# Side-chain swaps at the interface of an antibody Fv and a DUF982 protein

The target is a DUF982 domain-containing protein from Rhizobiaceae: MHSFWWDKSVQLELGNAGKYRDVKSTREAVECLMLRWPHQDGRALAAAKRVCLQALEGKVKTEKARRAFIKAAEEAHLSIRSQ

The starting binder is an antibody Fv: VH: QVQLVQSGAEVKKPGASVKVSCKASGYTFTDYVIHWVRQAPGQGLEWMGYIVPRVGLTKYHQNFKDRVTMTRDTSISTAYMELSRLRSDDTAVYYCARLLVWDPLGQYRSYWGQGTTVTVSS VL: DIVMSQSPSSLSASVGDRVTITCKSSQSMSLGNFDKSDLAWYQQKPGKSPKLLIYWGSSRASGVPDRFSGSGSGTDFTLTISSLQPEDFATYYCQQWDDGFTFGQGTKLEIK

Backbone model:
Amino acid sequence: MHSFWWDKSVQLELGNAGKYRDVKSTREAVECLMLRWPHQDGRALAAAKRVCLQALEGKVKTEKARRAFIKAAEEAHLSIRSQ
Amino acid sequence: QVQLVQSGAEVKKPGASVKVSCKASGYTFTDYVIHWVRQAPGQGLEWMGYIVPRVGLTKYHQNFKDRVTMTRDTSISTAYMELSRLRSDDTAVYYCARLLVWDPLGQYRSYWGQGTTVTVSS
Amino acid sequence: DIVMSQSPSSLSASVGDRVTITCKSSQSMSLGNFDKSDLAWYQQKPGKSPKLLIYWGSSRASGVPDRFSGSGSGTDFTLTISSLQPEDFATYYCQQWDDGFTFGQGTKLEIK
Repeated sequence: MHSFWWDKSVQLELGNAGKYRDVKSTREAVECLMLRWPHQDGRALAAAKRVCLQALEGKVKTEKARRAFIKAAEEAHLSIRSQ
Repeated sequence: QVQLVQSGAEVKKPGASVKVSCKASGYTFTDYVIHWVRQAPGQGLEWMGYIVPRVGLTKYHQNFKDRVTMTRDTSISTAYMELSRLRSDDTAVYYCARLLVWDPLGQYRSYWGQGTTVTVSS
Repeated sequence: DIVMSQSPSSLSASVGDRVTITCKSSQSMSLGNFDKSDLAWYQQKPGKSPKLLIYWGSSRASGVPDRFSGSGSGTDFTLTISSLQPEDFATYYCQQWDDGFTFGQGTKLEIK
């Protein structure tokens, strides 16, 4: 299974203070959304989980997964250092 | 009512393999991660890895990476953990679990299988 | 690997006592933007599956009595039981979620 690498990574502060996770693929995004997200009741979060899993199944483009991930991060007010 | 029901106890000889099953019910199996955790007699909990059932994506702890395989069959909502080249110190209770599950009331809980005892003896 | 060390390994206490169990991580587990630590606490009774007590360092899981509280930051975390009940005699584990999902070795709480 490919990790579906992104052309441009997303660096966001998730978990420990001052620690930025460098999210470079749809696989890494799924781990963040499902296991590390600070709030599990967001509308953009739900959409990002769905879209990222569909991208891993080859049903949608990885660019769509990356954009959905960024929207979920914005909804959760996560600090994004680079996108 | 979320339930995780595991396969029965196993007795194995050193060098063999064991495959433990974990059948999920009461939720959409493909939407949530399944973790595998073991516990040797009188010892603590040891995280082995997880699987994302929808796509079969896995992450293994370094200590098991060469011997563990986690799979699933989404048609029967069942996760599997297979441990190969068994040693006597693999004797343990093996659990499947959903470790952090959001409750609609805004709190989290965990769901665990009942455990599967695997005994490795010559 | 992040190593989680619990202390004490065991302790004896009476019903009504206040007890404190500590967990120390090999790496700092400072709070992120949400002042939350990637740390959980579990309770396990003999012959039973573990039960989540505390997540994100200090949030109580569903159905957990308010006598259980978690605190700490950085490398040092505590679980406090403010007034022990008979059903609280169990083994307690911390778990980190920063890199992998590894557990501490456990603290056995026994009736005195």

The site spans a helical surface, including target Arg27, Glu31, Met34, Leu35, Arg36 and Leu56, and loops around Asn16 and Pro38. Heavy CDR-H2 meets the helices and CDR-H3 reaches target Gln40, while the light chain engages both loops and Arg36.

Binder residues are marked heavy or light and numbered sequentially along each chain. All structures and outcomes here are computed, and none has been checked by experiment. Each step compares one swap with the incumbent, the best design so far.

## Heavy V52L

With heavy V52L in CDR-H2, the design is predicted to bind much more tightly and becomes the incumbent. Both side chains rest against target Met34, but the longer leucine may fill this hydrophobic space better. Contacts also shift elsewhere: heavy Val33 leaves target Met34, and light Ser28 and Ser30 gain hydrogen bonds to target Asn16, so the benefit need not be wholly local.

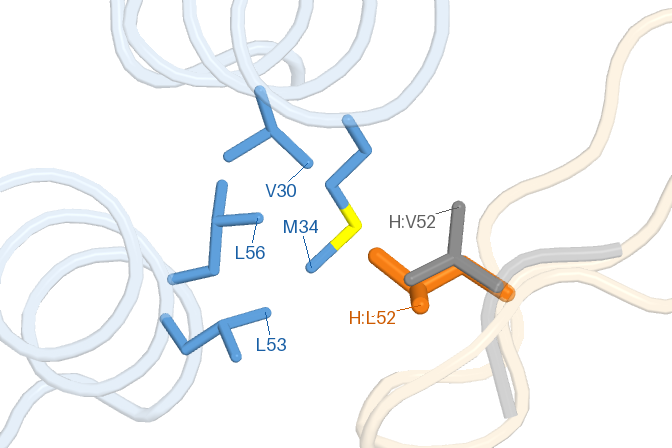
Heavy V52L, with the old side chain in gray, the new in orange, and target Val30, Met34, Leu53 and Leu56 in blue. Only one of the repeated predictions is pictured each time, with dashes for its possible hydrogen bonds; the discussion ignores those that don't recur across predictions.

## Light S30D

The modelled interface deteriorates sharply with light S30D in CDR-L1, and serine stays. The serine shares a backbone hydrogen bond with target Asn16. The aspartate variant cannot be placed reliably on the target, leaving no contacts to explain the loss.

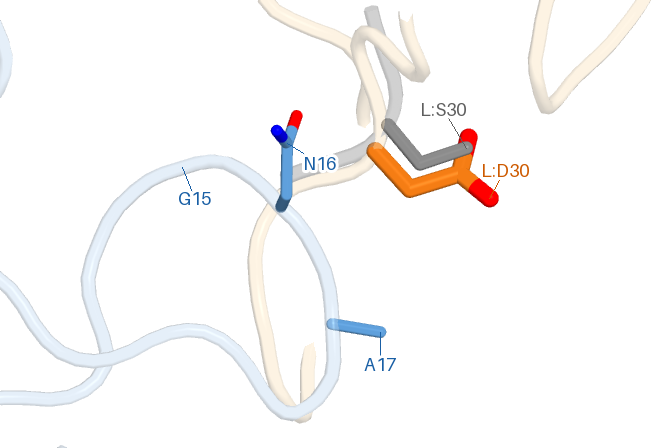
Light S30D beside target Gly15, Asn16 and Ala17.

## Light D98Y

Light D98Y in CDR-L3 is predicted to boost binding and is carried forward. Aspartate forms a salt bridge with target Arg21. Tyrosine gives this up but lies against target Gly15 and Asn16 and hydrogen-bonds to the Asn16 backbone, while its own backbone still bonds to target Arg21 and Arg36. Glycine leaves the loop backbone accessible to a flat ring, and that fit appears to outweigh the lost charge pair.

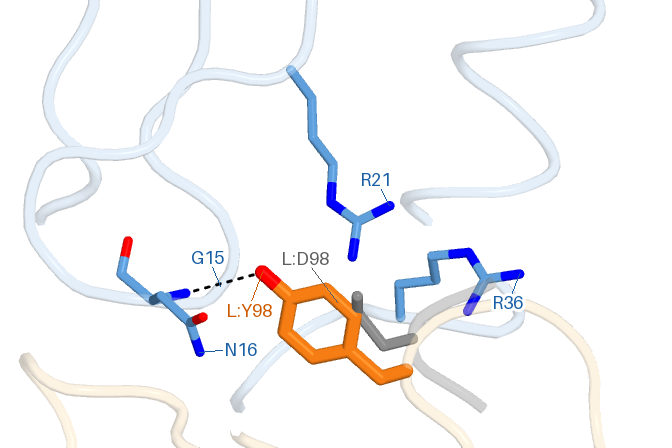
Light D98Y with target Gly15, Asn16, Arg21 and Arg36.

## Light S30D alongside light Tyr98

Repeated on the new incumbent, light S30D leaves predicted binding essentially unchanged and is not kept. Aspartate preserves both of serine's hydrogen bonds to target Asn16, which use the binder's backbone. The two attempts differ only by light D98Y, so removing one negative charge or better anchoring the target loop may make the aspartate tolerable.

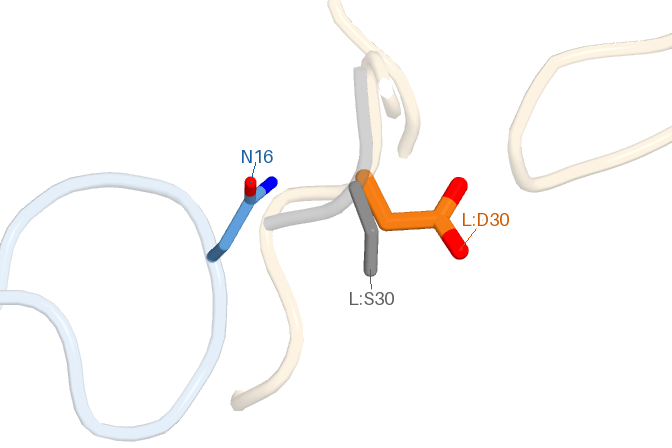
Light S30D next to target Asn16.

## Heavy L57P

Heavy L57P in CDR-H2 is far inferior by the score and is dropped. Leucine leans on target Arg27, whereas the proline variant has no dependable modelled position. Proline restricts the backbone and may distort the segment where neighbouring heavy Thr58 bonds to the same arginine.

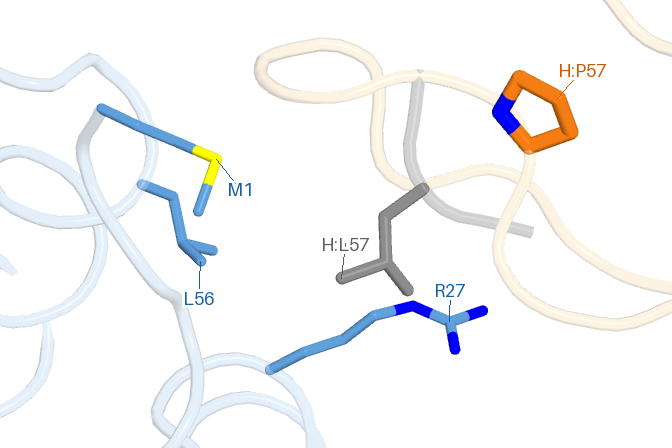
Heavy L57P with target Met1, Arg27 and Leu56.

## Light W97F

The design carrying light W97F in CDR-L3 is predicted to bind much more weakly, so tryptophan remains. The backbone hydrogen bond to target Arg36 survives. Elsewhere, heavy Leu100 loses contact with target Leu35, and heavy Tyr108 and light Ser30 each lose a hydrogen bond. The larger ring may support the surrounding loops, although these contact changes do not readily explain so large a loss.

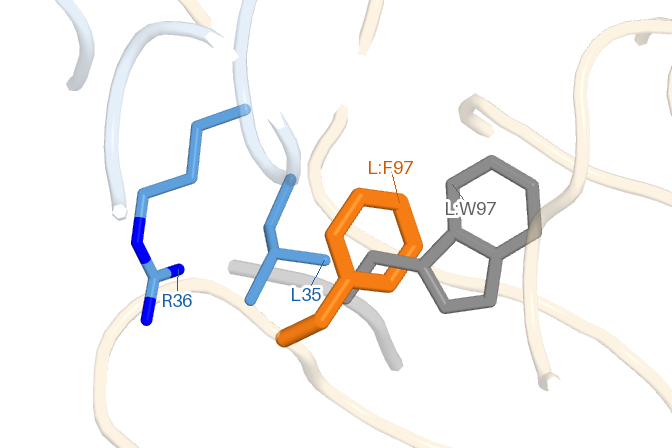
Light W97F beside target Leu35 and Arg36.

## Light S28L

Light S28L in CDR-L1 is predicted to diminish binding greatly and is discarded. Serine hydrogen-bonds to target Asn16 through both side chain and backbone, while leucine merely rests against it. CDR-H3 also loses contacts with target Gln40. The asparagine's amide probably needs a polar partner, which leucine's side chain cannot supply.

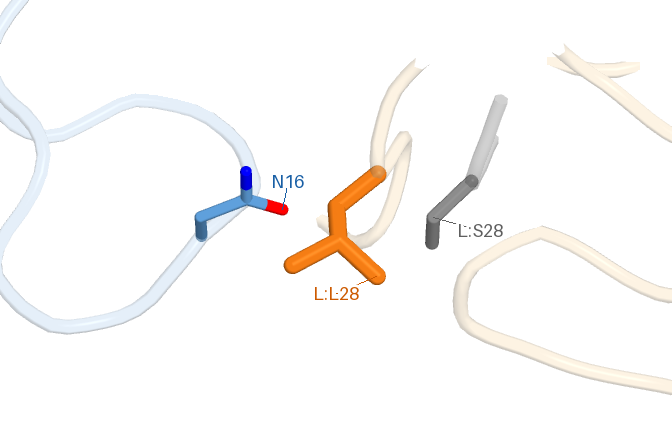
Light S28L next to target Asn16.

## Heavy V55L

With heavy V55L in CDR-H2, the modelled interface deteriorates markedly, and the incumbent stands. Both residues touch target Leu56 and no other contact changes, so the cause is unclear. Valine's compact, beta-branched shape may suit this loop better.

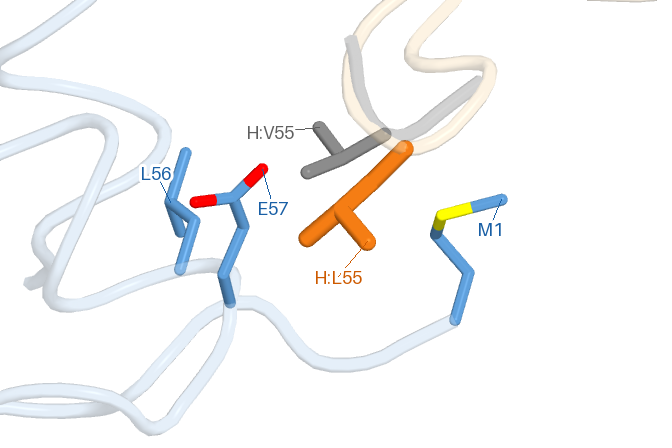
Heavy V55L with target Met1, Leu56 and Glu57.

## Light N33S

Light N33S in CDR-L1 is inferior by the score and is set aside. Asparagine hydrogen-bonds to target Glu13, but serine, probably too short to reach, finds no lasting partner. Light Ser28 and Ser30 also each lose a backbone hydrogen bond to target Asn16.

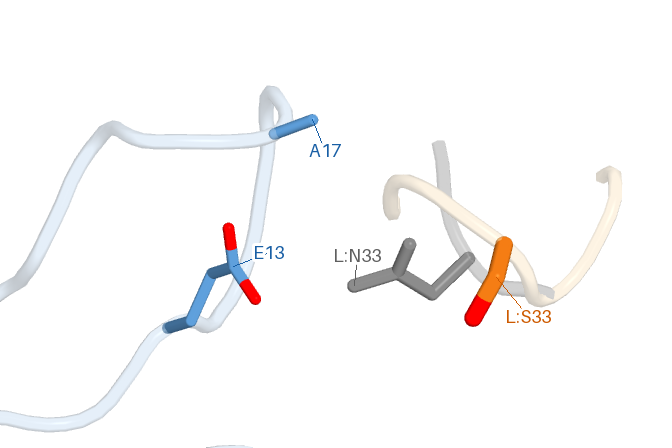
Light N33S with target Glu13 and Ala17.

## Light N33R

At the same position, light N33R is level with the incumbent by the score, so asparagine stays. Arginine forms a salt bridge with target Glu13 and hydrogen-bonds to target Ser79 and the His77 backbone. Reaching Glu13 may be what matters, with the extra bonds offset by the cost of ordering a long, flexible side chain.

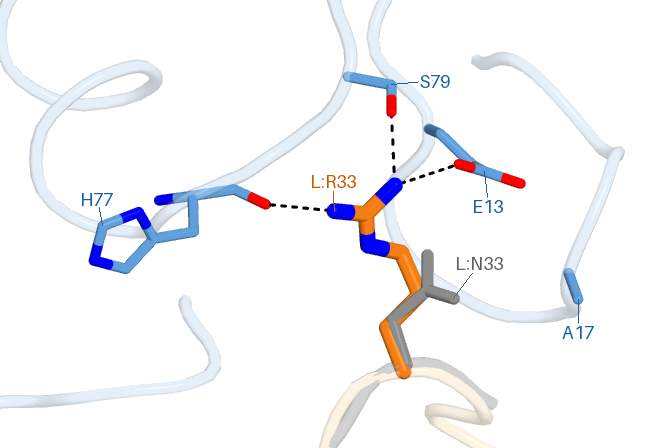
Light N33R among target Glu13, Ala17, His77 and Ser79.

## Light D38Y

The modelled interface improves with light D38Y in CDR-L1, which joins the incumbent. Aspartate has no persistent target contact, whereas tyrosine lies against target Arg36 and hydrogen-bonds to its backbone. Light Leu31 also gains contact with target Leu14. An aromatic ring suits arginine's long, flat-tipped side chain, and this added grip plausibly outweighs the contacts lost by heavy Leu100 and Tyr108.

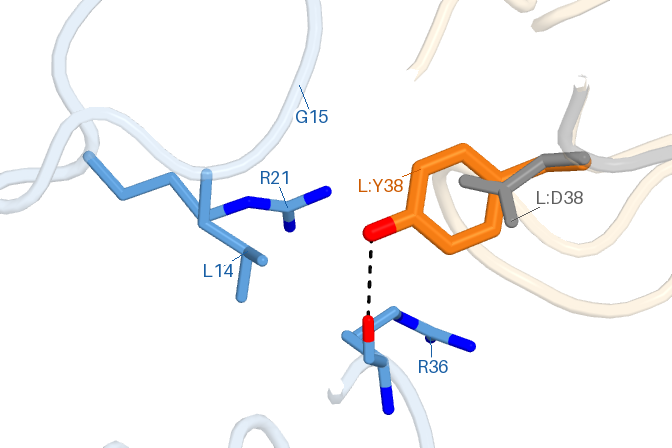
Light D38Y with target Leu14, Gly15, Arg21 and Arg36.

## Light W97Y

Predicted binding holds steady under light W97Y in CDR-L3, and the swap is not adopted. In this incumbent, tryptophan also hydrogen-bonds to the backbone of target Leu35. Tyrosine loses that bond but keeps the backbone bond to target Arg36. A ring with a polar group may serve better than phenylalanine, though light D38Y has arrived in between and clouds the comparison.

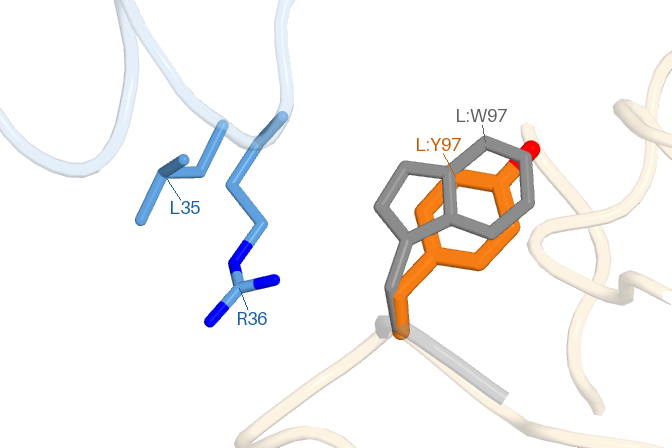
Light W97Y beside target Leu35 and Arg36.

## Light G32A

Light G32A in CDR-L1 makes no appreciable difference by the score, and glycine is retained. The backbone hydrogen bond with target Gly15 persists, and the new methyl group touches target Ala17. There seems to be room for it, but little to gain.

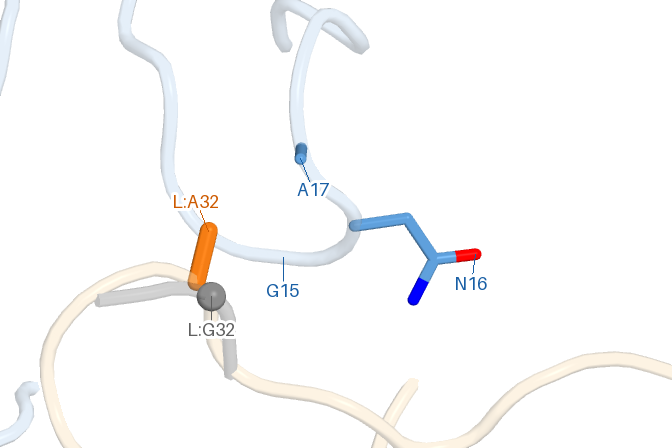
Light G32A with target Gly15, Asn16 and Ala17.

## Light G100D

The modelled interface is about as good with light G100D in CDR-L3, leaving the incumbent in place. Either residue only grazes target Arg36. No salt bridge forms despite the opposite charges, which may explain the neutral result.

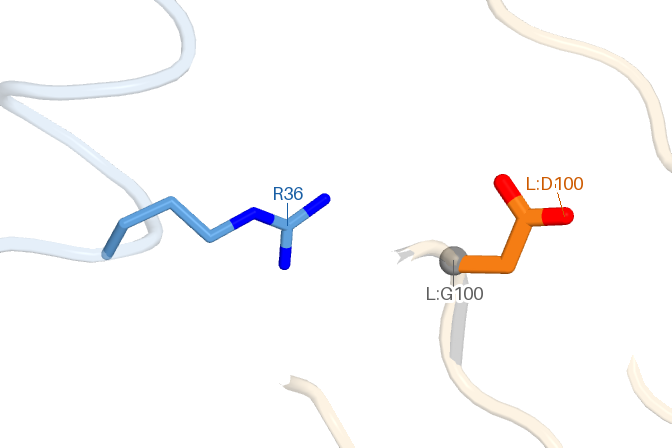
Light G100D near target Arg36.

## Light F101L

With light F101L in CDR-L3, the design is predicted to bind about as tightly, and phenylalanine stays. The ring contacts target Leu35 and Arg36, whereas leucine holds neither, and heavy Val33 also loses touch with target Leu35. These particular contacts appear dispensable.

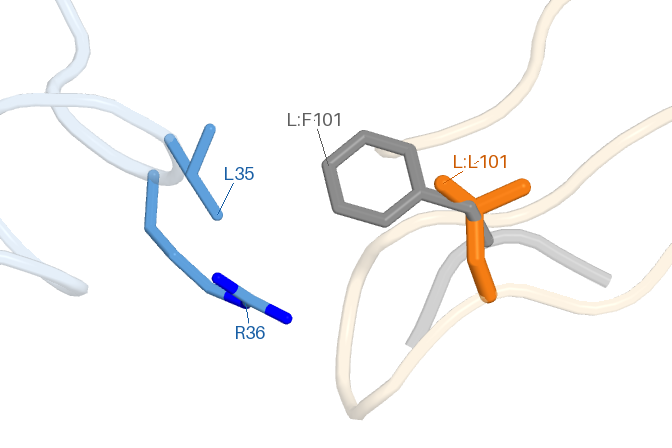
Light F101L beside target Leu35 and Arg36.

## Heavy V52L + light D98Y + light D38Y

The best design overall combines heavy V52L + light D98Y + light D38Y. It is predicted to bind much more tightly than the start, and its interface is modelled with confidence.

Its sequence is: VH: QVQLVQSGAEVKKPGASVKVSCKASGYTFTDYVIHWVRQAPGQGLEWMGYILPRVGLTKYHQNFKDRVTMTRDTSISTAYMELSRLRSDDTAVYYCARLLVWDPLGQYRSYWGQGTTVTVSS VL: DIVMSQSPSSLSASVGDRVTITCKSSQSMSLGNFDKSYLAWYQQKPGKSPKLLIYWGSSRASGVPDRFSGSGSGTDFTLTISSLQPEDFATYYCQQWYDGFTFGQGTKLEIK

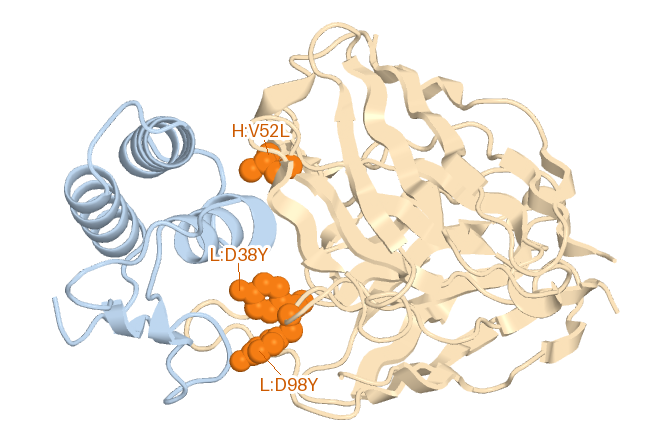
The final complex, with the target in pale blue, the binder in pale orange and the side chains of heavy V52L + light D98Y + light D38Y as orange spheres.

On the helical surface, the predictions favor closely sized hydrophobic residues: leucine at heavy 52 against target Met34, valine at heavy 55 against target Leu56, and leucine at heavy 57 along target Arg27. Salt bridges from heavy Arg54 and Lys59 to target Glu57 and Glu31, respectively, accompany them, though no swap tests their value.

In the light chain, the predictions favor tyrosines at 38 and 98, which combine packing with hydrogen bonds to the target backbone at Arg36 and Asn16. They also favor a small hydrogen-bonding residue at light 28, a polar side chain at light 33 long enough to reach target Glu13, and tryptophan at light 97, where the final design also tolerates tyrosine.

The swaps to avoid are proline at heavy 57, leucine at heavy 55 or light 28, serine at light 33, phenylalanine at light 97, and aspartate at light 30 while light 98 is also aspartate. Added contacts alone do not ensure a predicted gain, and a swap's effect can depend on those made before it.